# Fitting a nanobody to a nonpolar site on a DUF559 protein

How can a binder get a specific grip on a surface made mostly of leucine, valine and isoleucine? These side chains form no hydrogen bonds, so recognition depends heavily on shape. That is the problem posed by this site on a DUF559 domain-containing protein from Rathayibacter, where the sequence used may be a single domain.

The target: MRVALVLAGVSGIEANVEIFHAGAFLGRVDLCIPSVRVIVEYHGDYHRVERDRWRRDRARIGRLRAAGYVVIELTGDDLADLPSVVAQVHAAIRR

The starting nanobody: QVQLQESGGGLVQAGGSLRVSCAASGRIIFIIAMAWFRQAPGKEREFLAAMILIDGTKYGDSVRGRFTISRDYAKNSVDLQLDGLRPEDTAVYYCAALVIVLEDDPLGVYNYWGQGTQVTVSS

Every structure and outcome here comes from computation, and none from experiment. Residues are numbered sequentially along each chain, without an antibody numbering scheme. All edits are in the binder, and each mutant is built on and compared with the current lead, the best design up to that point.

## CDR3 beside target V36 and V86

What do G108→S and Y110→N do together? Binder G108 has no steady contact, and Y110 only grazes target V86. The mutant is predicted to bind worse and cannot be placed reliably on the target. Such sparse original contacts do not explain the loss, though replacing a glycine and an aromatic ring may disturb the loop.

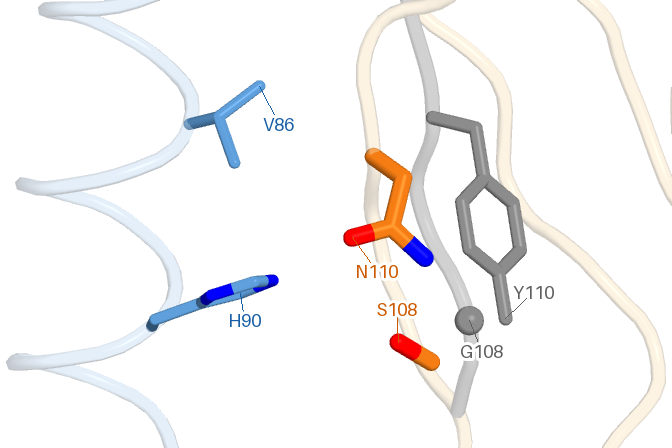
G108→S and Y110→N near target V86 and H90, with old side chains in gray, new ones in orange and target residues in blue. Each close-up shows one of several predicted models, with close polar atoms joined by dashes; a bond that most other predictions lack is treated as absent in the text.

How does L107→Q fare alongside Y110→L? Binder L107 rests against target V36, while Y110 brushes V86. The pair is predicted to be harmful, and no dependable binding geometry emerges. A polar amide may be a poor partner for valine, but either edit could be responsible.

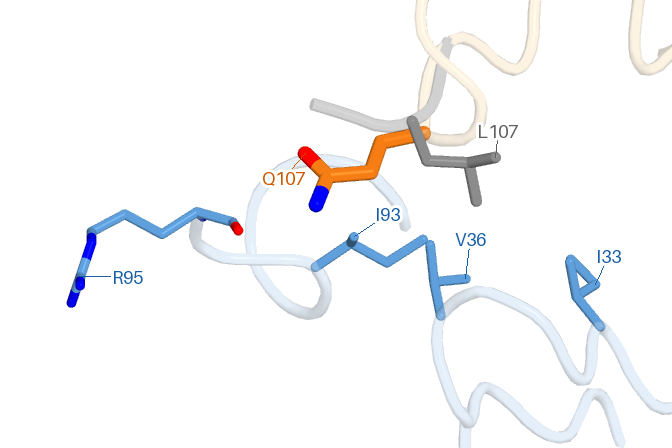
L107→Q, overlaid on the lead's pose, with target I33, V36 and I93.

## Contacts across the three loops

What follows from K58→H with L102→E? In CDR2, K58 forms salt bridges with target D45 and D77 and lies against G76. L102, in CDR3, has no lasting partner. The edits are predicted to destabilize the complex, and its arrangement becomes uncertain. Losing a positive charge or adding a negative one could matter, and this mutant cannot separate them.

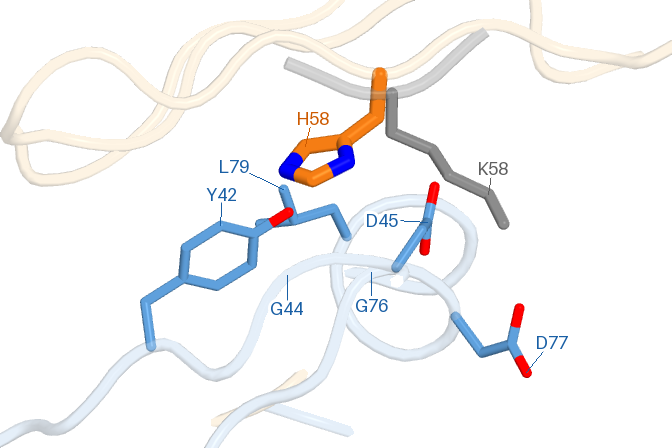
K58→H, overlaid on the lead's pose, with target D45, G76, D77 and L79.

What does A33→L do alone? This CDR1 alanine only just reaches target L79. The mutant is predicted to bind more weakly, with no trustworthy placement. Leucine matches the chemistry of its surroundings, so its bulk is the likelier problem.

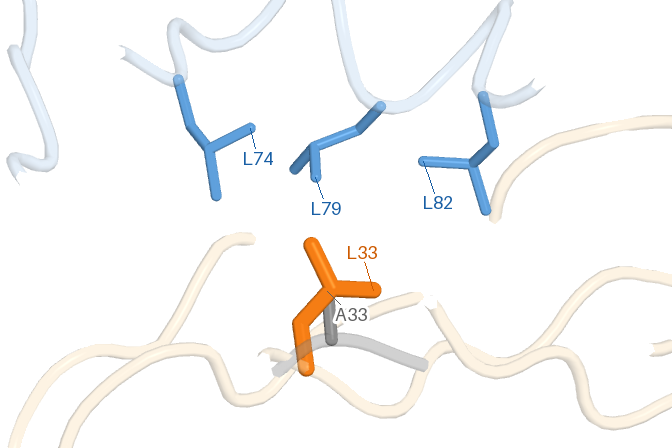
A33→L with target L74, L79 and L82.

How does the interface respond to L107→F and Y110→K? These binder positions again start against target V36 and at the fringe of V86. Binding is predicted to be worse, and the docking is unreliable. Phenylalanine stays nonpolar but is larger and stiffer than leucine, so it may fit poorly, though the lysine could equally be at fault.

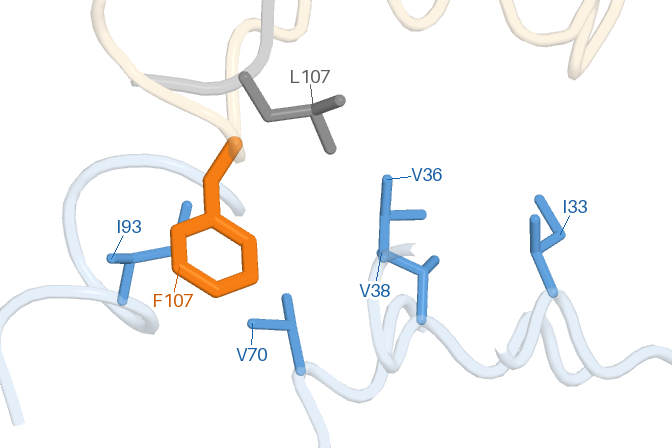
L107→F with target I33, V36, V38 and I93.

What about F30→Q with Y110→R? The ring of F30, in CDR1, lies on target I13, and Y110 skims V86. This combination is predicted to be harmful and gives no credible bound structure. Two aromatic rings give way to polar groups, plausibly costing nonpolar packing, although their shares are unknown.

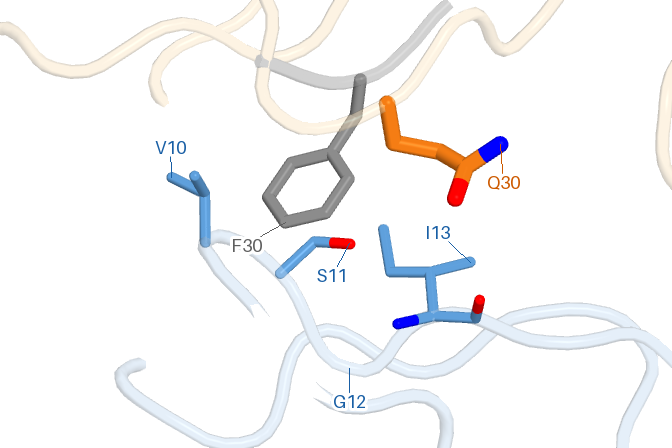
F30→Q, overlaid on the lead's pose, with target V10, G12 and I13.

What is the effect of I32→V and L98→Q? Binder I32 makes no consistent contact, whereas L98 sits against L82 and V85 in a target helix. The pair is predicted to destabilize the complex, leaving the pose unresolved. Burying glutamine's amide among hydrocarbons is a plausible cost, but the shorter side chain at 32 may contribute. The starting design remains the current lead.

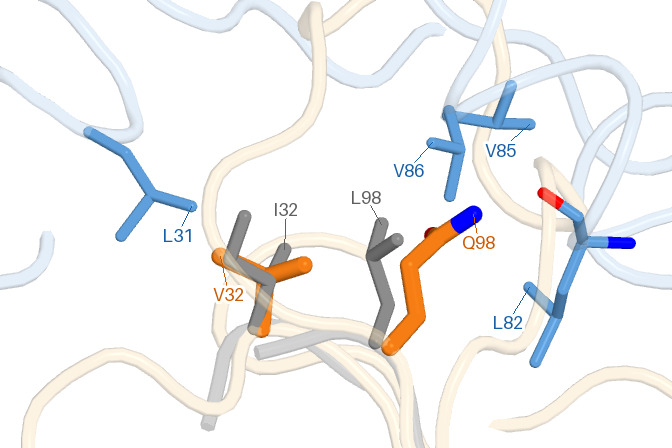
I32→V and L98→Q, overlaid on the lead's pose, with target L31, L82, V85 and V86.

What happens when K58→H is paired with E103→D? Binder K58 bridges to target D45 and D77, and E103 has no steady contact. The mutant is predicted to bind better and becomes the current lead, with both edits carried forward. H58 gives up the salt bridges and nestles against target G76 and L79, while binder F30 gains target L31. D103 still has no partner.

The salt bridges therefore seem dispensable, perhaps because exposed ion pairs compete with water. Neither edit is isolated, but the earlier result with H58 now casts suspicion on its companion, L102→E.

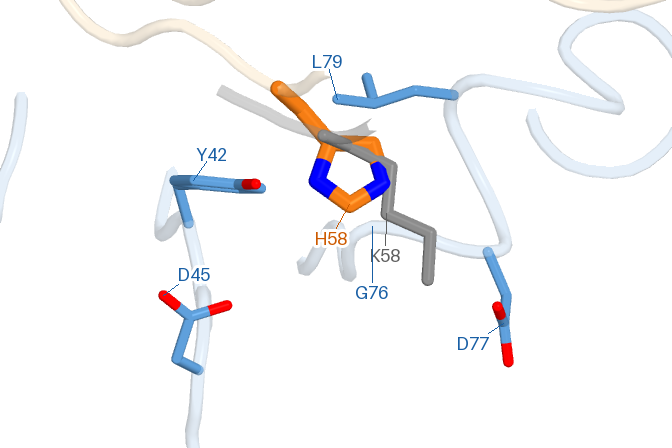
K58→H with target D45, G76, D77 and L79.

## CDR3 against the strands and helix

What does L98→Y do? In the current lead, binder L98 touches target L74, L82 and V85. The edit is predicted to be very harmful, and the nanobody finds no convincing position. Tyrosine probably brings too much bulk and an unwanted hydroxyl. Together with the glutamine mutant, this suggests a pocket suited to a medium-sized aliphatic side chain.

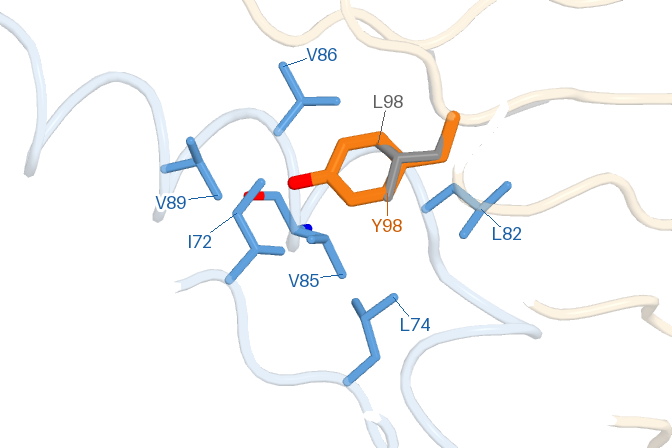
L98→Y, overlaid on the lead's pose, with target L74, L82 and V85.

How do I100→L and V109→S fare? Binder I100 lightly touches target I33 and V38. V109 leans on target V89, and its backbone forms a hydrogen bond with H90. The mutant is predicted to bind far more weakly, with no well-defined complex. Serine could still make a backbone bond but offers V89 little nonpolar surface, which is one possible cause.

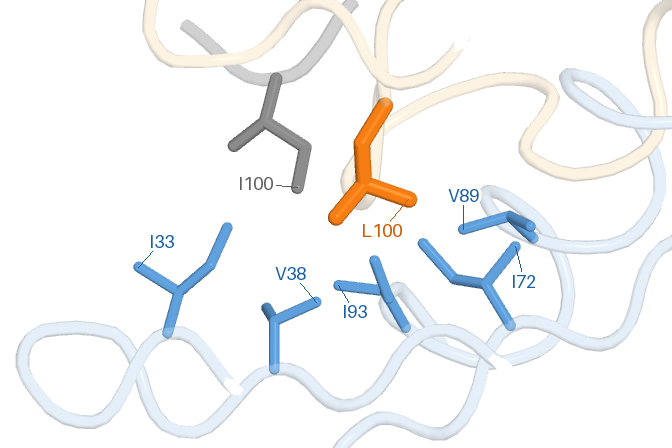
I100→L, overlaid on the lead's pose, with target I33, V38 and I72.

And I100→L with V109→L? The starting contacts are the same: I100 near target I33 and V38, and V109 on V89 and bonded to H90. This mutant is predicted to bind more tightly, and both edits pass into the current lead. L100 settles on target V38. L109 reaches target I72, V86 and V89 and keeps the backbone bond, while binder L107 moves from target V36 and V38 to I93.

This mutant differs from the previous one only at 109, so leucine is strongly favored over serine there, probably because it fills the space between strand and helix. The separate effect of I100→L is unknown.

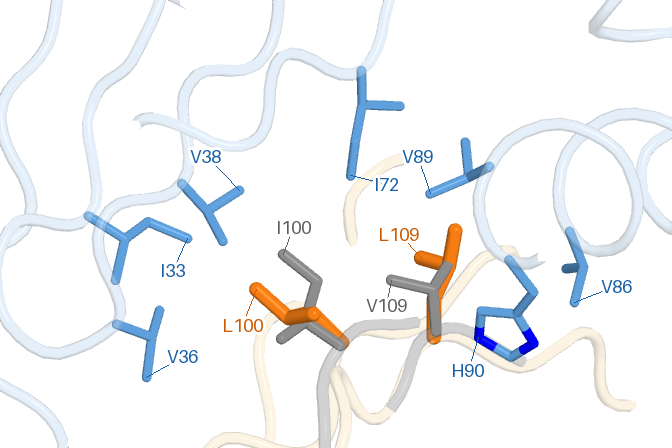
V109→L and I100→L with target V38, I72, V86, V89 and H90.

## Around target Y42 and L79

What does G56→R do? This CDR2 glycine has no regular contact with the target. The edit is predicted to stabilize the complex and joins the current lead. R56 lies against target Y42, and the likely benefit is that arginine's long chain and flat, charged tip suit an aromatic face. Elsewhere, binder L107 trades target I93 for V38, and binder I52 loses target L74.

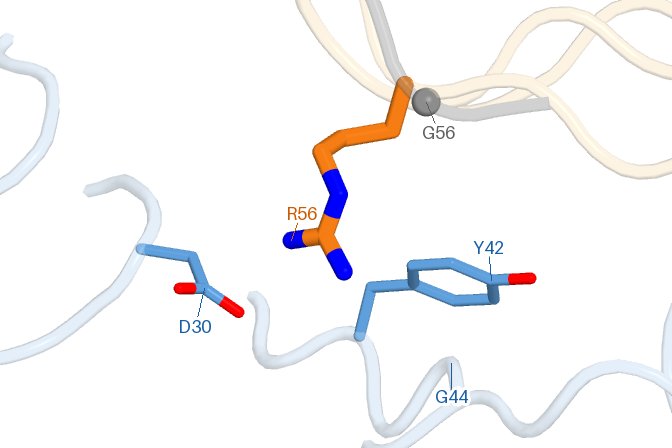
G56→R with target D30, Y42 and G44.

How does A33→L behave in this setting? The binder alanine still only brushes target L79. The edit is again predicted to be harmful and is dropped. This time the contacts can be read: L33 meets target L82 and binder H58 gains a hydrogen bond to target Y42, but binder A50 loses target L79. The larger side chain may pry its neighbors away, so a new contact need not mean a better fit.

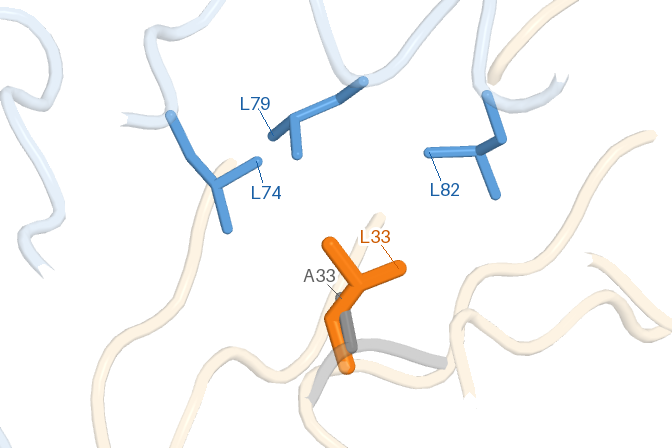
A33→L with target L74, L79 and L82.

What comes of I52→V and N111→A? Binder I52 touches target Y42 and L79, and N111 touches L82 and P83. The pair is predicted to be harmless, with binding about unchanged, and the current lead stays. Both smaller residues keep the same partners, suggesting that the trimmed atoms add little.

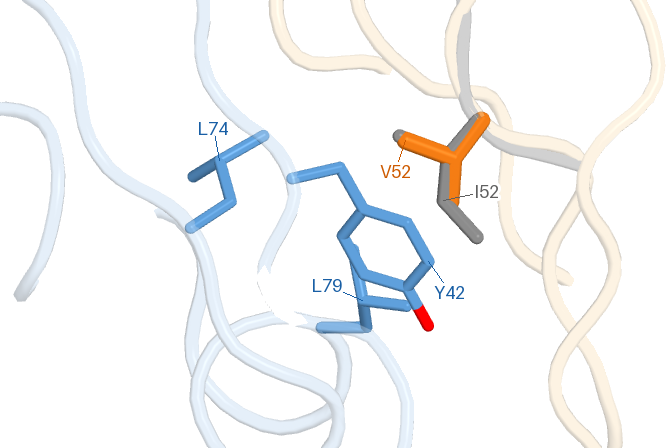
I52→V with target Y42, L74 and L79.

## The rim of the interface

What do D55→R and Y110→E do? Binder D55 has no steady partner, and Y110 grazes target V86. The mutant is predicted to bind worse and is set aside. R55 remains unengaged, and E110 only skirts target V86 and H90. The nanobody shifts, bringing its L107 onto target I93 and its N111 onto V86. Every mutant that replaces Y110 does worse, so the ring may support CDR3, but it is never edited alone.

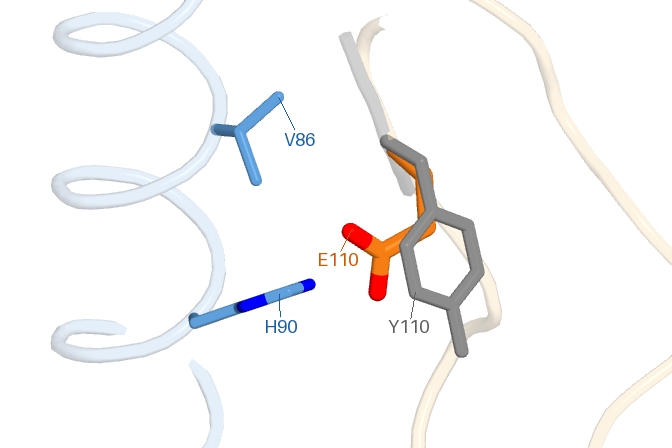
Y110→E with target V86 and H90.

What if D55→R comes with G108→T? Neither original binder residue contacts the target consistently. Binding is predicted to be much weaker, and neither edit is kept. R55 again finds no partner, T108 faintly touches target H90, and binder H58 gains a hydrogen bond to target Y42. These contacts do not explain the drop. As with serine at 108, the loop may miss glycine's flexibility, though the charge reversal at 55 could also be costly.

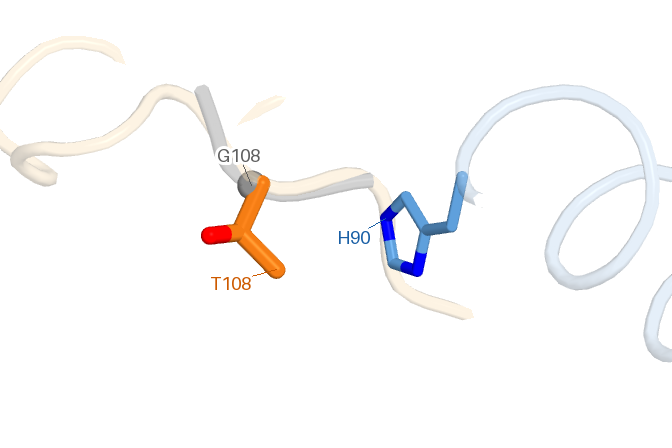
G108→T with target H90.

How do G26→S and I28→Q fare? Both CDR1 residues lack steady target contacts. The edits are predicted to be harmless but bring no gain, so the current lead stands. S26 stays clear of the target, Q28 just reaches target V10, and binder L107 picks up target I93. These positions are probably exposed enough to accept polar groups.

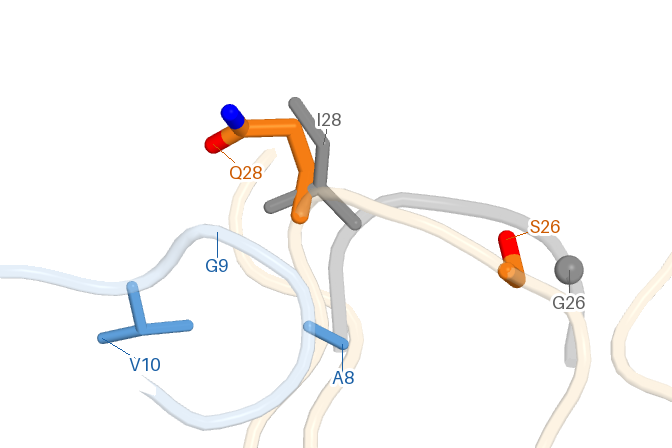
G26→S and I28→Q with target A8, G9 and V10.

## What the target wants from a binder

The best design overall carries G56→R, K58→H, I100→L, E103→D and V109→L. It is predicted to bind far better than the start, though its modelled interface is only moderately certain.

Its sequence: QVQLQESGGGLVQAGGSLRVSCAASGRIIFIIAMAWFRQAPGKEREFLAAMILIDRTHYGDSVRGRFTISRDYAKNSVDLQLDGLRPEDTAVYYCAALVLVLDDDPLGLYNYWGQGTQVTVSS

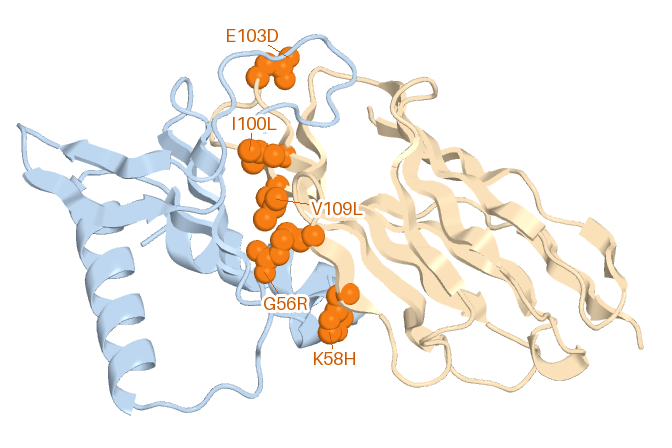
The final complex, with the target in pale blue, the binder in pale orange and side chains that differ from the start as orange spheres.

The predictions favor a close-fitting aliphatic CDR3. Binder L98 lies on target L74 and L82, L100 on V38, and L107 on V36 and V38. Binder L109 spans target I72, V86 and V89, with its backbone bonded to H90.

On the CDR2 side, they favor arginine at 56 against target Y42 and accommodate histidine at 58 against G76 and L79, without the original salt bridges. Target L79 is also covered by binder F47, A50 and I52. In CDR1, F30 provides a nonpolar ring for target I13, L31 and I33. Binder positions 26, 28, 52 and 111 tolerate the paired edits tried.

The predictions argue most clearly against extra bulk at binder positions 33 and 98 and against serine at 109. With less certainty, since these edits come in pairs, they also disfavor polar residues at 30, 98 and 107, phenylalanine at 107, glutamate at 102, arginine at 55, and replacing G108 or Y110.